Nanobody mutations at a helix and strand of Corynebacterium NrdI

A tyrosine on a helix near the target's C-terminus was the landmark of this site, with histidines on neighbouring turns and a short strand alongside. The target was NrdI, the class Ib ribonucleoside-diphosphate reductase assembly flavoprotein, from an unclassified Corynebacterium, and the binder was a 118-residue nanobody. Every structure and every effect on binding described here was predicted by computer, not measured.

Target sequence: MRPRIHYWSSNSRNTAALAGKLTTPTIRLGDDTIDDYTVLMTPTYEMPRQGDFIPRAVRSWLGRNGQWVIGVIGTGNRSFGCTFCQAAHDIADALHVPVLYRCELMGAPADIAAIDTGLRQHWKYLQHLRHPSPTT

Starting nanobody: QVQLQESGGGLVQAGGSLRLSCAASGTSLKDYNMGWYRQAPGKERELVAGINSTGRTYYADSVKSRFTISRDNAKNTVYLQMNSLKPEDTAVYYCAAKQFGGGFPSYWGQGTQVTVSS

Here is the predicted structure of the unmutated complex.
Amino acid sequence: MRPRIHYWSSNSRNTAALAGKLTTPTIRLGDDTIDDYTVLMTPTYEMPRQGDFIPRAVRSWLGRNGQWVIGVIGTGNRSFGCTFCQAAHDIADALHVPVLYRCELMGAPADIAAIDTGLRQHWKYLQHLRHPSPTT
Amino acid sequence: QVQLQESGGGLVQAGGSLRLSCAASGTSLKDYNMGWYRQAPGKERELVAGINSTGRTYYADSVKSRFTISRDNAKNTVYLQMNSLKPEDTAVYYCAAKQFGGGFPSYWGQGTQVTVSS
């Protein structure tokens, strides 16, 4: 099975720009229902008076597809300090999957390389964590 | 600042055994998912074995039944027992610590050489 990413991007389009730089196949999430493993890449919805950091489109998509998510990549702005990539952390905690990477804005070349290489190196491992097969 | 230090590498005959150790300082490993990786000359680094904070393990197909990863949280140490070694196991072996429920490694050791002669 080959690595792939489903992503959502806000009006700032930073997450979409990051997705466009990756060699890993990326799919903008929507109303789809999927049938195979994926990694979720999401920004954080950051409202000053609210503790819900998960974008509504991402939450709705997770209601249909969360079982297939084997890891989460967060995008965000480090100027928000302790809430940097909080949506990714909240999703990963709820699904019991790892936060694979946290990337500032649209990513630097080192971030692109880390994401592409990391997904290739860890794809089977992430599936095993999500749905363990009989092993030693 | 987290530091990982591997030890236990060396030269061994095919069919032999080695035990690698990875000692951590600067943090407690009890909440980390840990991994052993290897890199042979001219090849990409690959995940060989993993162990999560609750003790559940993962092995690459090439090493299943021959290698055993374990942890000793009291000693802040992770081990890789390597049995029935083959020449194709020759590589630099790296210990890595993974944050955030087992994501991509955040910390790496410097590596220890394992050489398996035929």
């Amino acid at each position: 099975m080959r690595p792939r990413i489903h992503y959502w991007s806000s009006n700032s389009r930073n997450t979409a720009a990051l997705a466009g730089k990756l060699t890993t196949p990326t799919i903008r999430l929507g109303d789809d229902t999927i049938d195979d493993y994926t990694v979720l890449m999401t920004p954080t919805y950051e409202m000053p008076r609210q503790g819900d950091f998960i974008p509504r489109a991402v939450r709705s998509w997770l209601g249909r597809n969360g079982q297939w998510v084997i890891g989460v990549i967060g995008t965000g702005n480090r100027s928000f300090g302790c809430t940097f990539c909080q949506a990714a952390h909240d999703i990963a905690d709820a699904l019991h999957v790892p936060v694979l990477y946290r990337c500032e804005l649209m990513g630097a070349p080192a971030d692109i390389a880390a994401i592409d290489t990391g997904l290739r190196q860890h794809w089977k491992y992430l599936q095993h964590l999500r749905h363990p097969s009989p092993t030693t | 600042q987290v530091q990982l230090q591997e030890s236990g590498g060396g030269l061994v005959q095919a069919g032999g055994s080695l035990r690698l150790s990875c000692a951590a300082s600067g943090t407690s490993l009890k909440d980390y998912n840990m991994g052993w990786y290897r890199q042979a000359p001219g090849k990409e680094r690959e995940l060989v074995a993993g162990i999560n904070s609750t003790g559940r393990t993962y092995y690459a197909d090439s090493v299943k039944s021959r290698f055993t990863i374990s942890r000793d949280n009291a000693k802040n140490t992770v081990y890789l027992q390597m049995n029935s070694l083959k020449p194709e196991d020759t590589a630099v072996y790296y210990c890595a610590a993974k944050q955030f429920g087992g994501g991509f490694p955040s910390y790496w050791g410097q590596g220890t050489q394992v050489t398996v002669s035929s």

Numbering runs sequentially along each chain, without an antibody scheme. At the start, that tyrosine, Tyr125, lay against the binder's Leu47, Tyr58 and Lys98. CDR2 reached target His128 and Leu129, CDR3 made backbone hydrogen bonds with target Val99 and Leu100, and framework Tyr37 hydrogen-bonded to target His122. Each mutant was made from, and compared with, the best design so far, called the parent. All mutations were in the binder.

Mutant 1. Thr57Leu + Phe100Ile + Gly101Ile had far lower predicted affinity than the parent. In CDR3, Phe100 had rested against target His89 and Val99 while Gly101 grazed Pro98; in CDR2, Thr57 had made a backbone hydrogen bond to target His128. The mutant could not be placed reliably, so its contacts were unknown. Adjacent beta-branched isoleucines may have restricted the loop's shape.

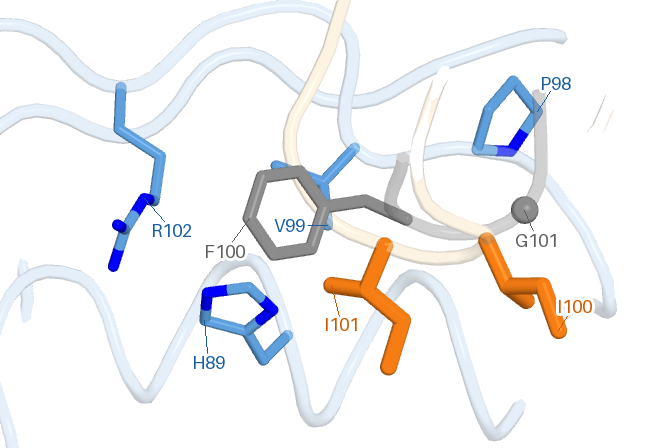
Phe100Ile + Gly101Ile overlaid on the parent's pose near target His89, Pro98 and Val99, with old side chains gray, new ones orange and target residues blue. Dashes in these pictures mark polar contacts in a single prediction; the description keeps to bonds found in a majority of the models.

Mutant 2. Lys98Ile + Gly103Arg was far inferior by the score. Within CDR3, Lys98 had leaned on target Tyr125, and Gly103 had skimmed the target from Pro98 to Leu100. The mutations removed a positive charge at one position and added a bulky one at another, but without a dependable model of the complex the loss could not be assigned to either.

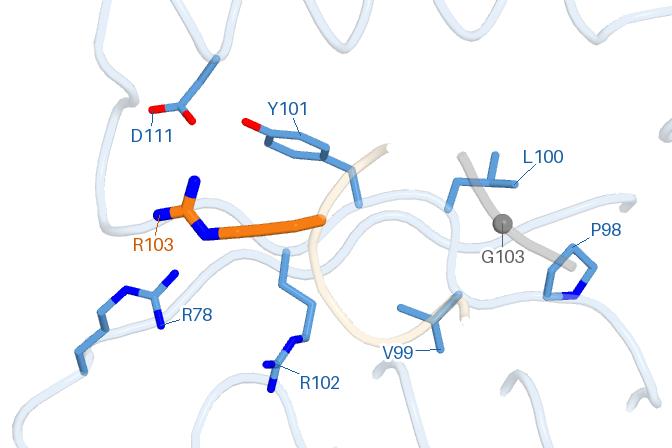
Gly103Arg overlaid on the parent's pose, near target Pro98, Val99, Leu100 and Arg102.

Mutant 3. With Thr57Leu + Tyr58Val + Phe100Tyr, predicted affinity was much lower. The CDR2 ring of Tyr58 had covered target Tyr125 and His128, a span that valine would probably struggle to reach. Phe100, formerly against target His89 and Val99, gained a hydroxyl that might have been costly to bury. No convincing binding mode emerged to check either idea.

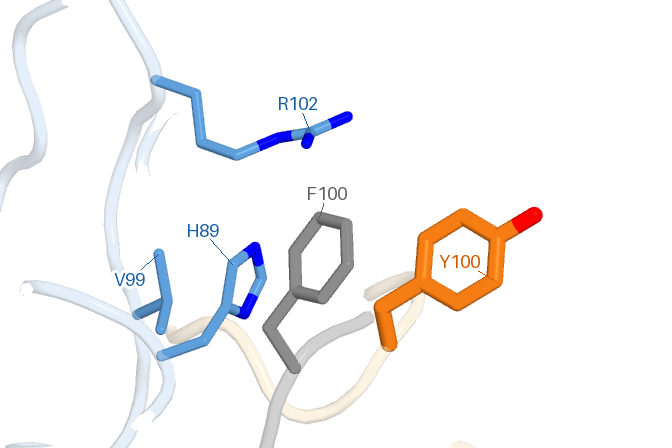
Phe100Tyr superimposed on the parent's pose beside target His89, Val99 and Arg102.

Mutant 4. Tyr58Phe + Phe104Gly gave far lower predicted affinity. Phe104 in CDR3 had sat between the target's strand and helix, touching Leu100, Tyr101, Gly118, Leu119 and His122, with its backbone bonded to that of Leu100. The mutant's placement was uncertain. Glycine would leave that largely hydrophobic patch uncovered, a bigger chemical change than losing the hydroxyl at position 58.

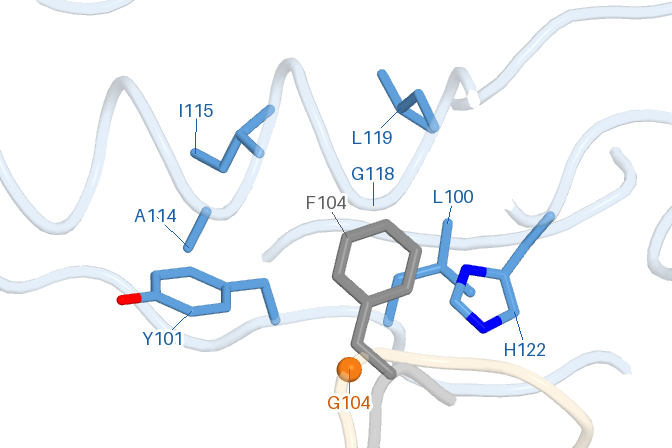
Phe104Gly overlaid on the parent's pose among target Leu100, Tyr101, Gly118, Leu119 and His122.

Mutant 5. Arg56Lys + Gly102Ile was inferior by the score. Arg56 in CDR2 had hydrogen-bonded to the backbone of target His128 and Leu129 and rested on Pro132, while Gly102 in CDR3 had brushed target Pro98, Tyr125 and Leu126. Lysine kept the charge but lost arginine's forked geometry, and isoleucine may have crowded the glycine-rich loop. No trustworthy pose was found to separate these effects.

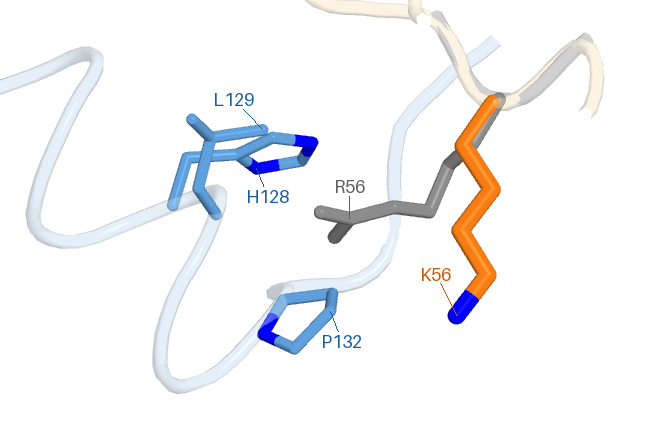
Arg56Lys set on the parent's pose next to target His128, Leu129 and Pro132.

Mutant 6. Asn52Thr + Tyr58Phe + Lys98Ile had higher predicted affinity and became the parent. Thr52 in CDR2 lightly touched target Tyr125 and Leu129, where asparagine had made no lasting contact. Phe58 kept target Tyr125 and His128 and added Lys124, while Ile98 stayed on Tyr125. Elsewhere, binder Asn33 gained a hydrogen bond to Tyr125, and Phe100 moved its packing from target Val99 to Pro98 and Leu100. A less polar rim around the tyrosine plausibly helped, although no mutation was isolated. Tyr58Phe and Lys98Ile had both appeared in losing mutants, so a poor combination did not condemn all its members.

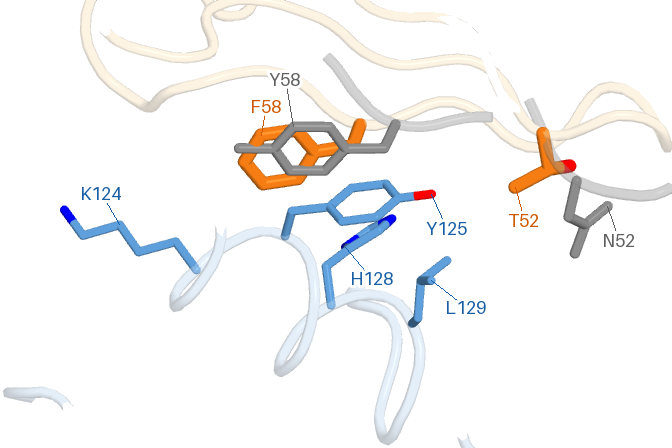
Tyr58Phe + Asn52Thr with target Lys124, Tyr125, His128 and Leu129.

Mutant 7. Thr57Gly + Phe100Asn lowered predicted affinity. In the new parent, Phe100 had nestled among target Pro98, Leu100, His122, Tyr125 and Leu126; the small, polar asparagine found no steady partner. Gly57 lost the backbone hydrogen bond to target His128, the binder shifted, and its Asn33 let go of Tyr125. Losing the ring from a mostly nonpolar hollow probably contributed.

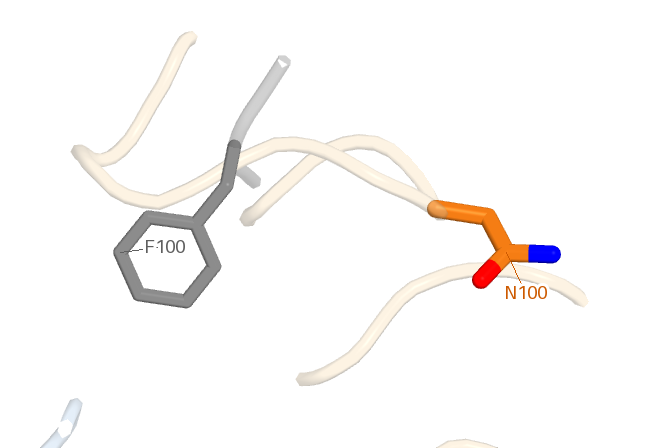
Phe100Asn with the parent laid onto the mutant's pose, and no target residue near enough to draw.

Mutant 8. By the score, Thr57Leu + Phe58Gln was far inferior. The parent's Thr57 had made its backbone bond to target His128, and Phe58 had lain across Lys124, Tyr125 and His128. The mutant had no reliable pose. Flexible, polar glutamine seemed a poor substitute for a flat ring, but Thr57Leu had also been present in earlier large losses and remained a suspect.

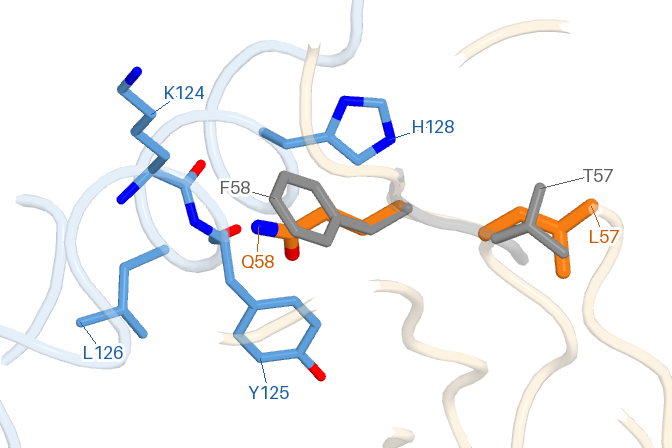
Phe58Gln + Thr57Leu overlaid on the parent's pose by target Lys124, Tyr125 and His128.

Mutant 9. Arg56Met + Gly101Ser was superior by the score and was carried forward. Met56 gave up arginine's hydrogen bonds to the target backbone and lay against His128, Leu129 and Pro132. Ser101 only grazed target Val99, whereas glycine had made backbone bonds to Val99 and Arg102. Backbone pairing appeared further along CDR3 instead: binder Gly102 with target Arg102, and binder Gly103 and Phe104 with target Leu100. That rearrangement may explain the gain, though neither mutation was tested alone.

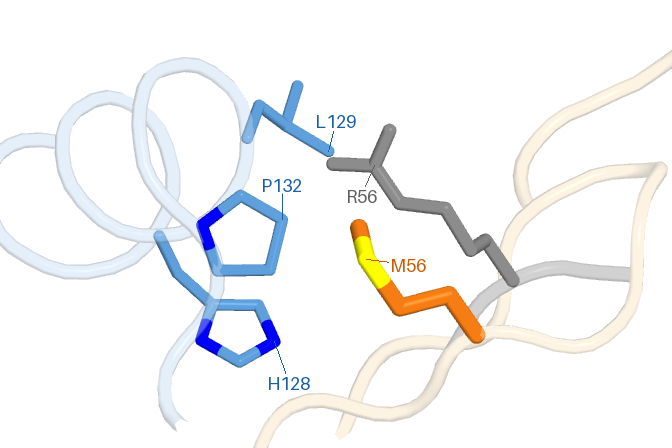
Arg56Met beside target His128, Leu129 and Pro132.

Mutant 10. For Phe58Gly + Gly102Ile + Phe104Met, predicted affinity was far lower. The mutations removed the ring lying on target Tyr125 and His128, enlarged the glycine paired with target Arg102, and put a flexible chain where Phe104 had bridged target Leu100 and Tyr101 to Ala114, Ile115, Gly118 and Leu119. Any of these could have mattered, and the modelled complex was too uncertain to tell.

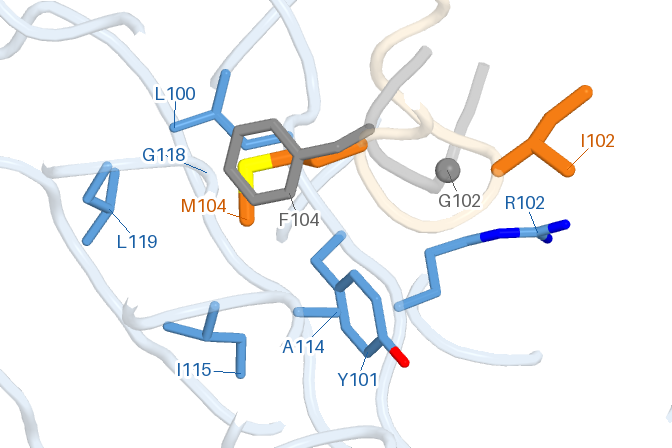
Phe104Met + Gly102Ile with target Leu100, Tyr101, Arg102, Ile115 and Leu119.

Mutant 11. Gln99Arg + Gly103Arg + Phe104Ile left predicted affinity about unchanged, and the parent was kept. Binder position 99 had no lasting contact before or after. Arg103 and Ile104 both preserved backbone bonds to target Leu100, and Ile104 covered a smaller patch than phenylalanine had: Leu100, Tyr101 and Gly118. Binder Met34 gained a backbone hydrogen bond to Tyr125, while framework Glu44 lost its salt bridge to target Arg120. Gains and losses may have cancelled; evidently position 103 could accept a large residue in this setting.

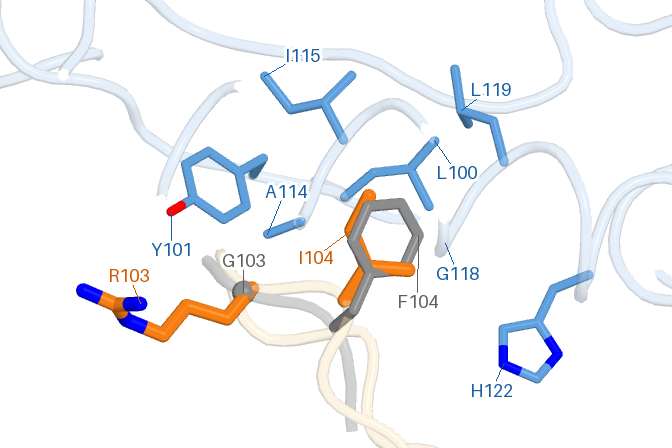
Phe104Ile + Gly103Arg near target Leu100, Tyr101, Gly118 and His122.

Mutant 12. Phe58Ile + Ser101Ile + Phe104Leu proved much inferior by the score. Aliphatic chains replaced the rings that had met target Tyr125 and Leu100, and a bulky residue replaced the serine that had skimmed target Val99. No credible pose resulted. Hydrophobicity alone was apparently insufficient, though the previous mutant had shown that position 104 did not strictly need a ring.

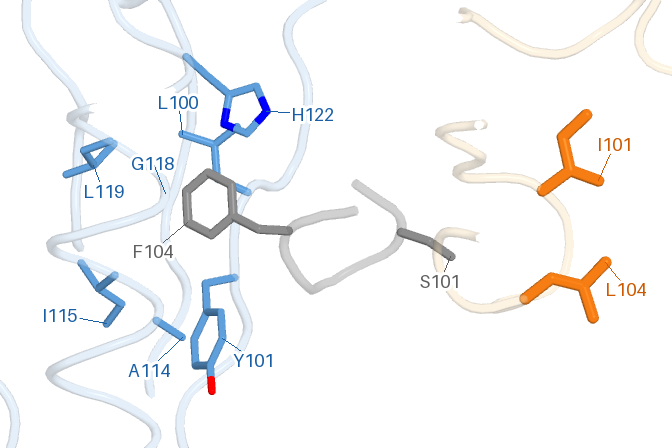
Phe104Leu + Ser101Ile superimposed on the parent's pose near target Leu100, Tyr101, Gly118 and Leu119.

Mutant 13. Asn33Trp + Ile98Trp + Phe104Ser brought predicted affinity far lower. Asn33 in CDR1 had hydrogen-bonded to target Tyr125, and Ile98 had pressed against the same residue, so tryptophans at both positions may have overfilled that space. Serine probably offered little to the nonpolar surface around target Leu100. The mutant could not be positioned with confidence.

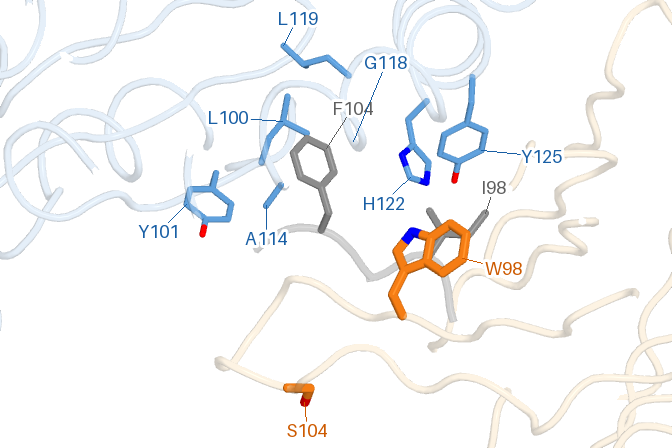
Phe104Ser + Ile98Trp overlaid on the parent's pose with target Leu100, His122 and Tyr125.

Mutant 14. Met56Arg + Phe104Ile + Pro105Thr gave higher predicted affinity and became the parent. The restored Arg56 only brushed target Pro132, giving up methionine's packing. Ile104 kept the backbone bond to target Leu100 and touched Leu100 and Gly118, while Thr105 lost proline's contact with target His122. The binder shifted: Asn33 traded its hydrogen bond to Tyr125 for packing, Met34 gained a backbone bond to Tyr125, and Leu47 reached target Lys124, while Arg45 and Thr57 lost their backbone bonds. These contacts did not readily explain the gain, since mutant 11 had made similar new ones without benefit. Removing proline may have let CDR3 settle differently.

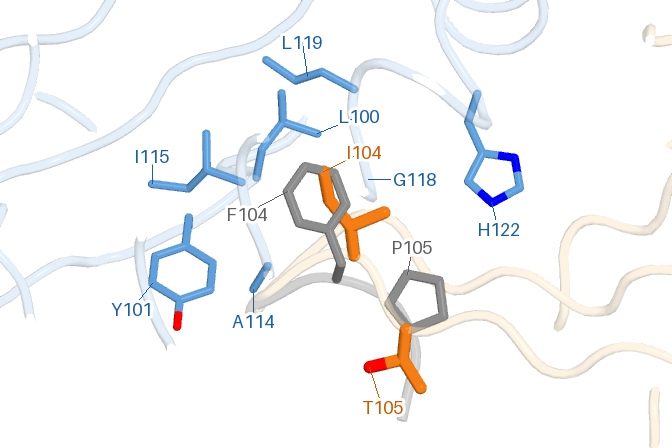
Phe104Ile + Pro105Thr with target Leu100, Gly118 and His122.

Mutant 15. Phe58Leu + Ser101Lys + Gly102Ser came out far inferior by the score. Leu58 retained the contacts with target Tyr125 and His128 and added Leu129, and Lys101, like serine, grazed target Val99. The visible damage lay in CDR3 pairing: Ser102 lost glycine's backbone bond to target Val99, and binder Gly103 lost its bond to Leu100. Position 102 may have needed a conformation that glycine adopts easily, consistent with both Gly102Ile mutants, although it was never mutated alone.

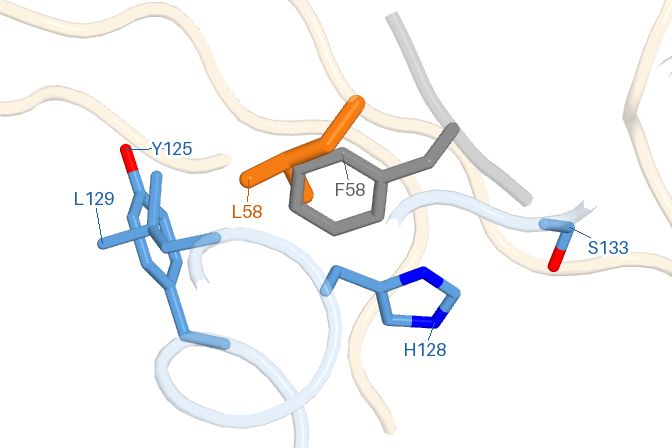
Phe58Leu beside target Tyr125, His128 and Leu129.

Mutant 16. Gly35Tyr + Ile104Asn had much lower predicted affinity. Gly35 in CDR1 had sat just within reach of target Tyr125, where a new ring might have clashed. Asparagine put an amide where Ile104 had rested on target Leu100 and Gly118, probably a poor match for that nonpolar surface. No dependable pose was available to distinguish the two.

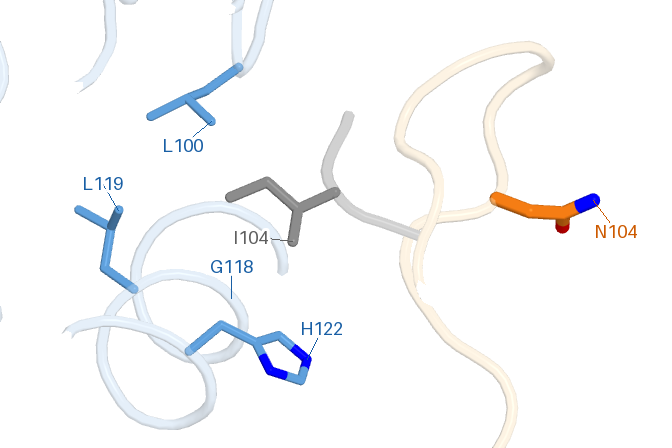
Ile104Asn overlaid on the parent's pose among target Leu100, Gly118, Leu119 and His122.

The best design overall was mutant 14, which differed from the start by Asn52Thr + Tyr58Phe + Lys98Ile + Gly101Ser + Phe104Ile + Pro105Thr, position 56 having returned to arginine. Its predicted affinity was far higher than the starting nanobody's, and its interface was modelled with confidence.

Final sequence: QVQLQESGGGLVQAGGSLRLSCAASGTSLKDYNMGWYRQAPGKERELVAGITSTGRTFYADSVKSRFTISRDNAKNTVYLQMNSLKPEDTAVYYCAAIQFSGGITSYWGQGTQVTVSS

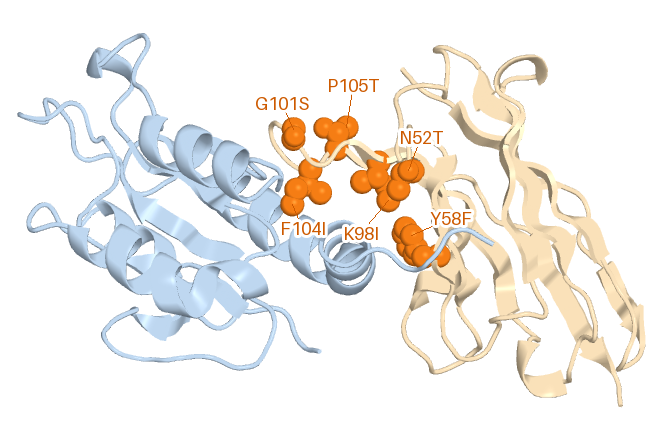
The whole final complex, with the target pale blue, the binder pale orange and side chains that differ from the start as orange spheres.

For this target, the predictions favored a close, mostly nonpolar enclosure of Tyr125 by binder Asn33, Leu47, Phe58, Ile98 and Phe100, with backbone hydrogen bonds from Met34 and Ile51. Phenylalanine was the favored residue at both 58 and 100, the latter bridging the target's helix to Pro98 and Leu100. Target His122 took hydrogen bonds from binder Tyr37 and Ser106 and packed against Trp108. The predictions also favored backbone pairing of binder residues 102 to 104 with target Val99 and Leu100, with glycine at 102 and isoleucine or phenylalanine at 104.

They disfavored combinations that put small or polar residues at 58, 100 or 104, leucine at 57, any tested replacement for Gly102, or large rings at 33, 35 or 98. Because every mutant carried several mutations, these preferences were patterns across combinations rather than effects of single residues.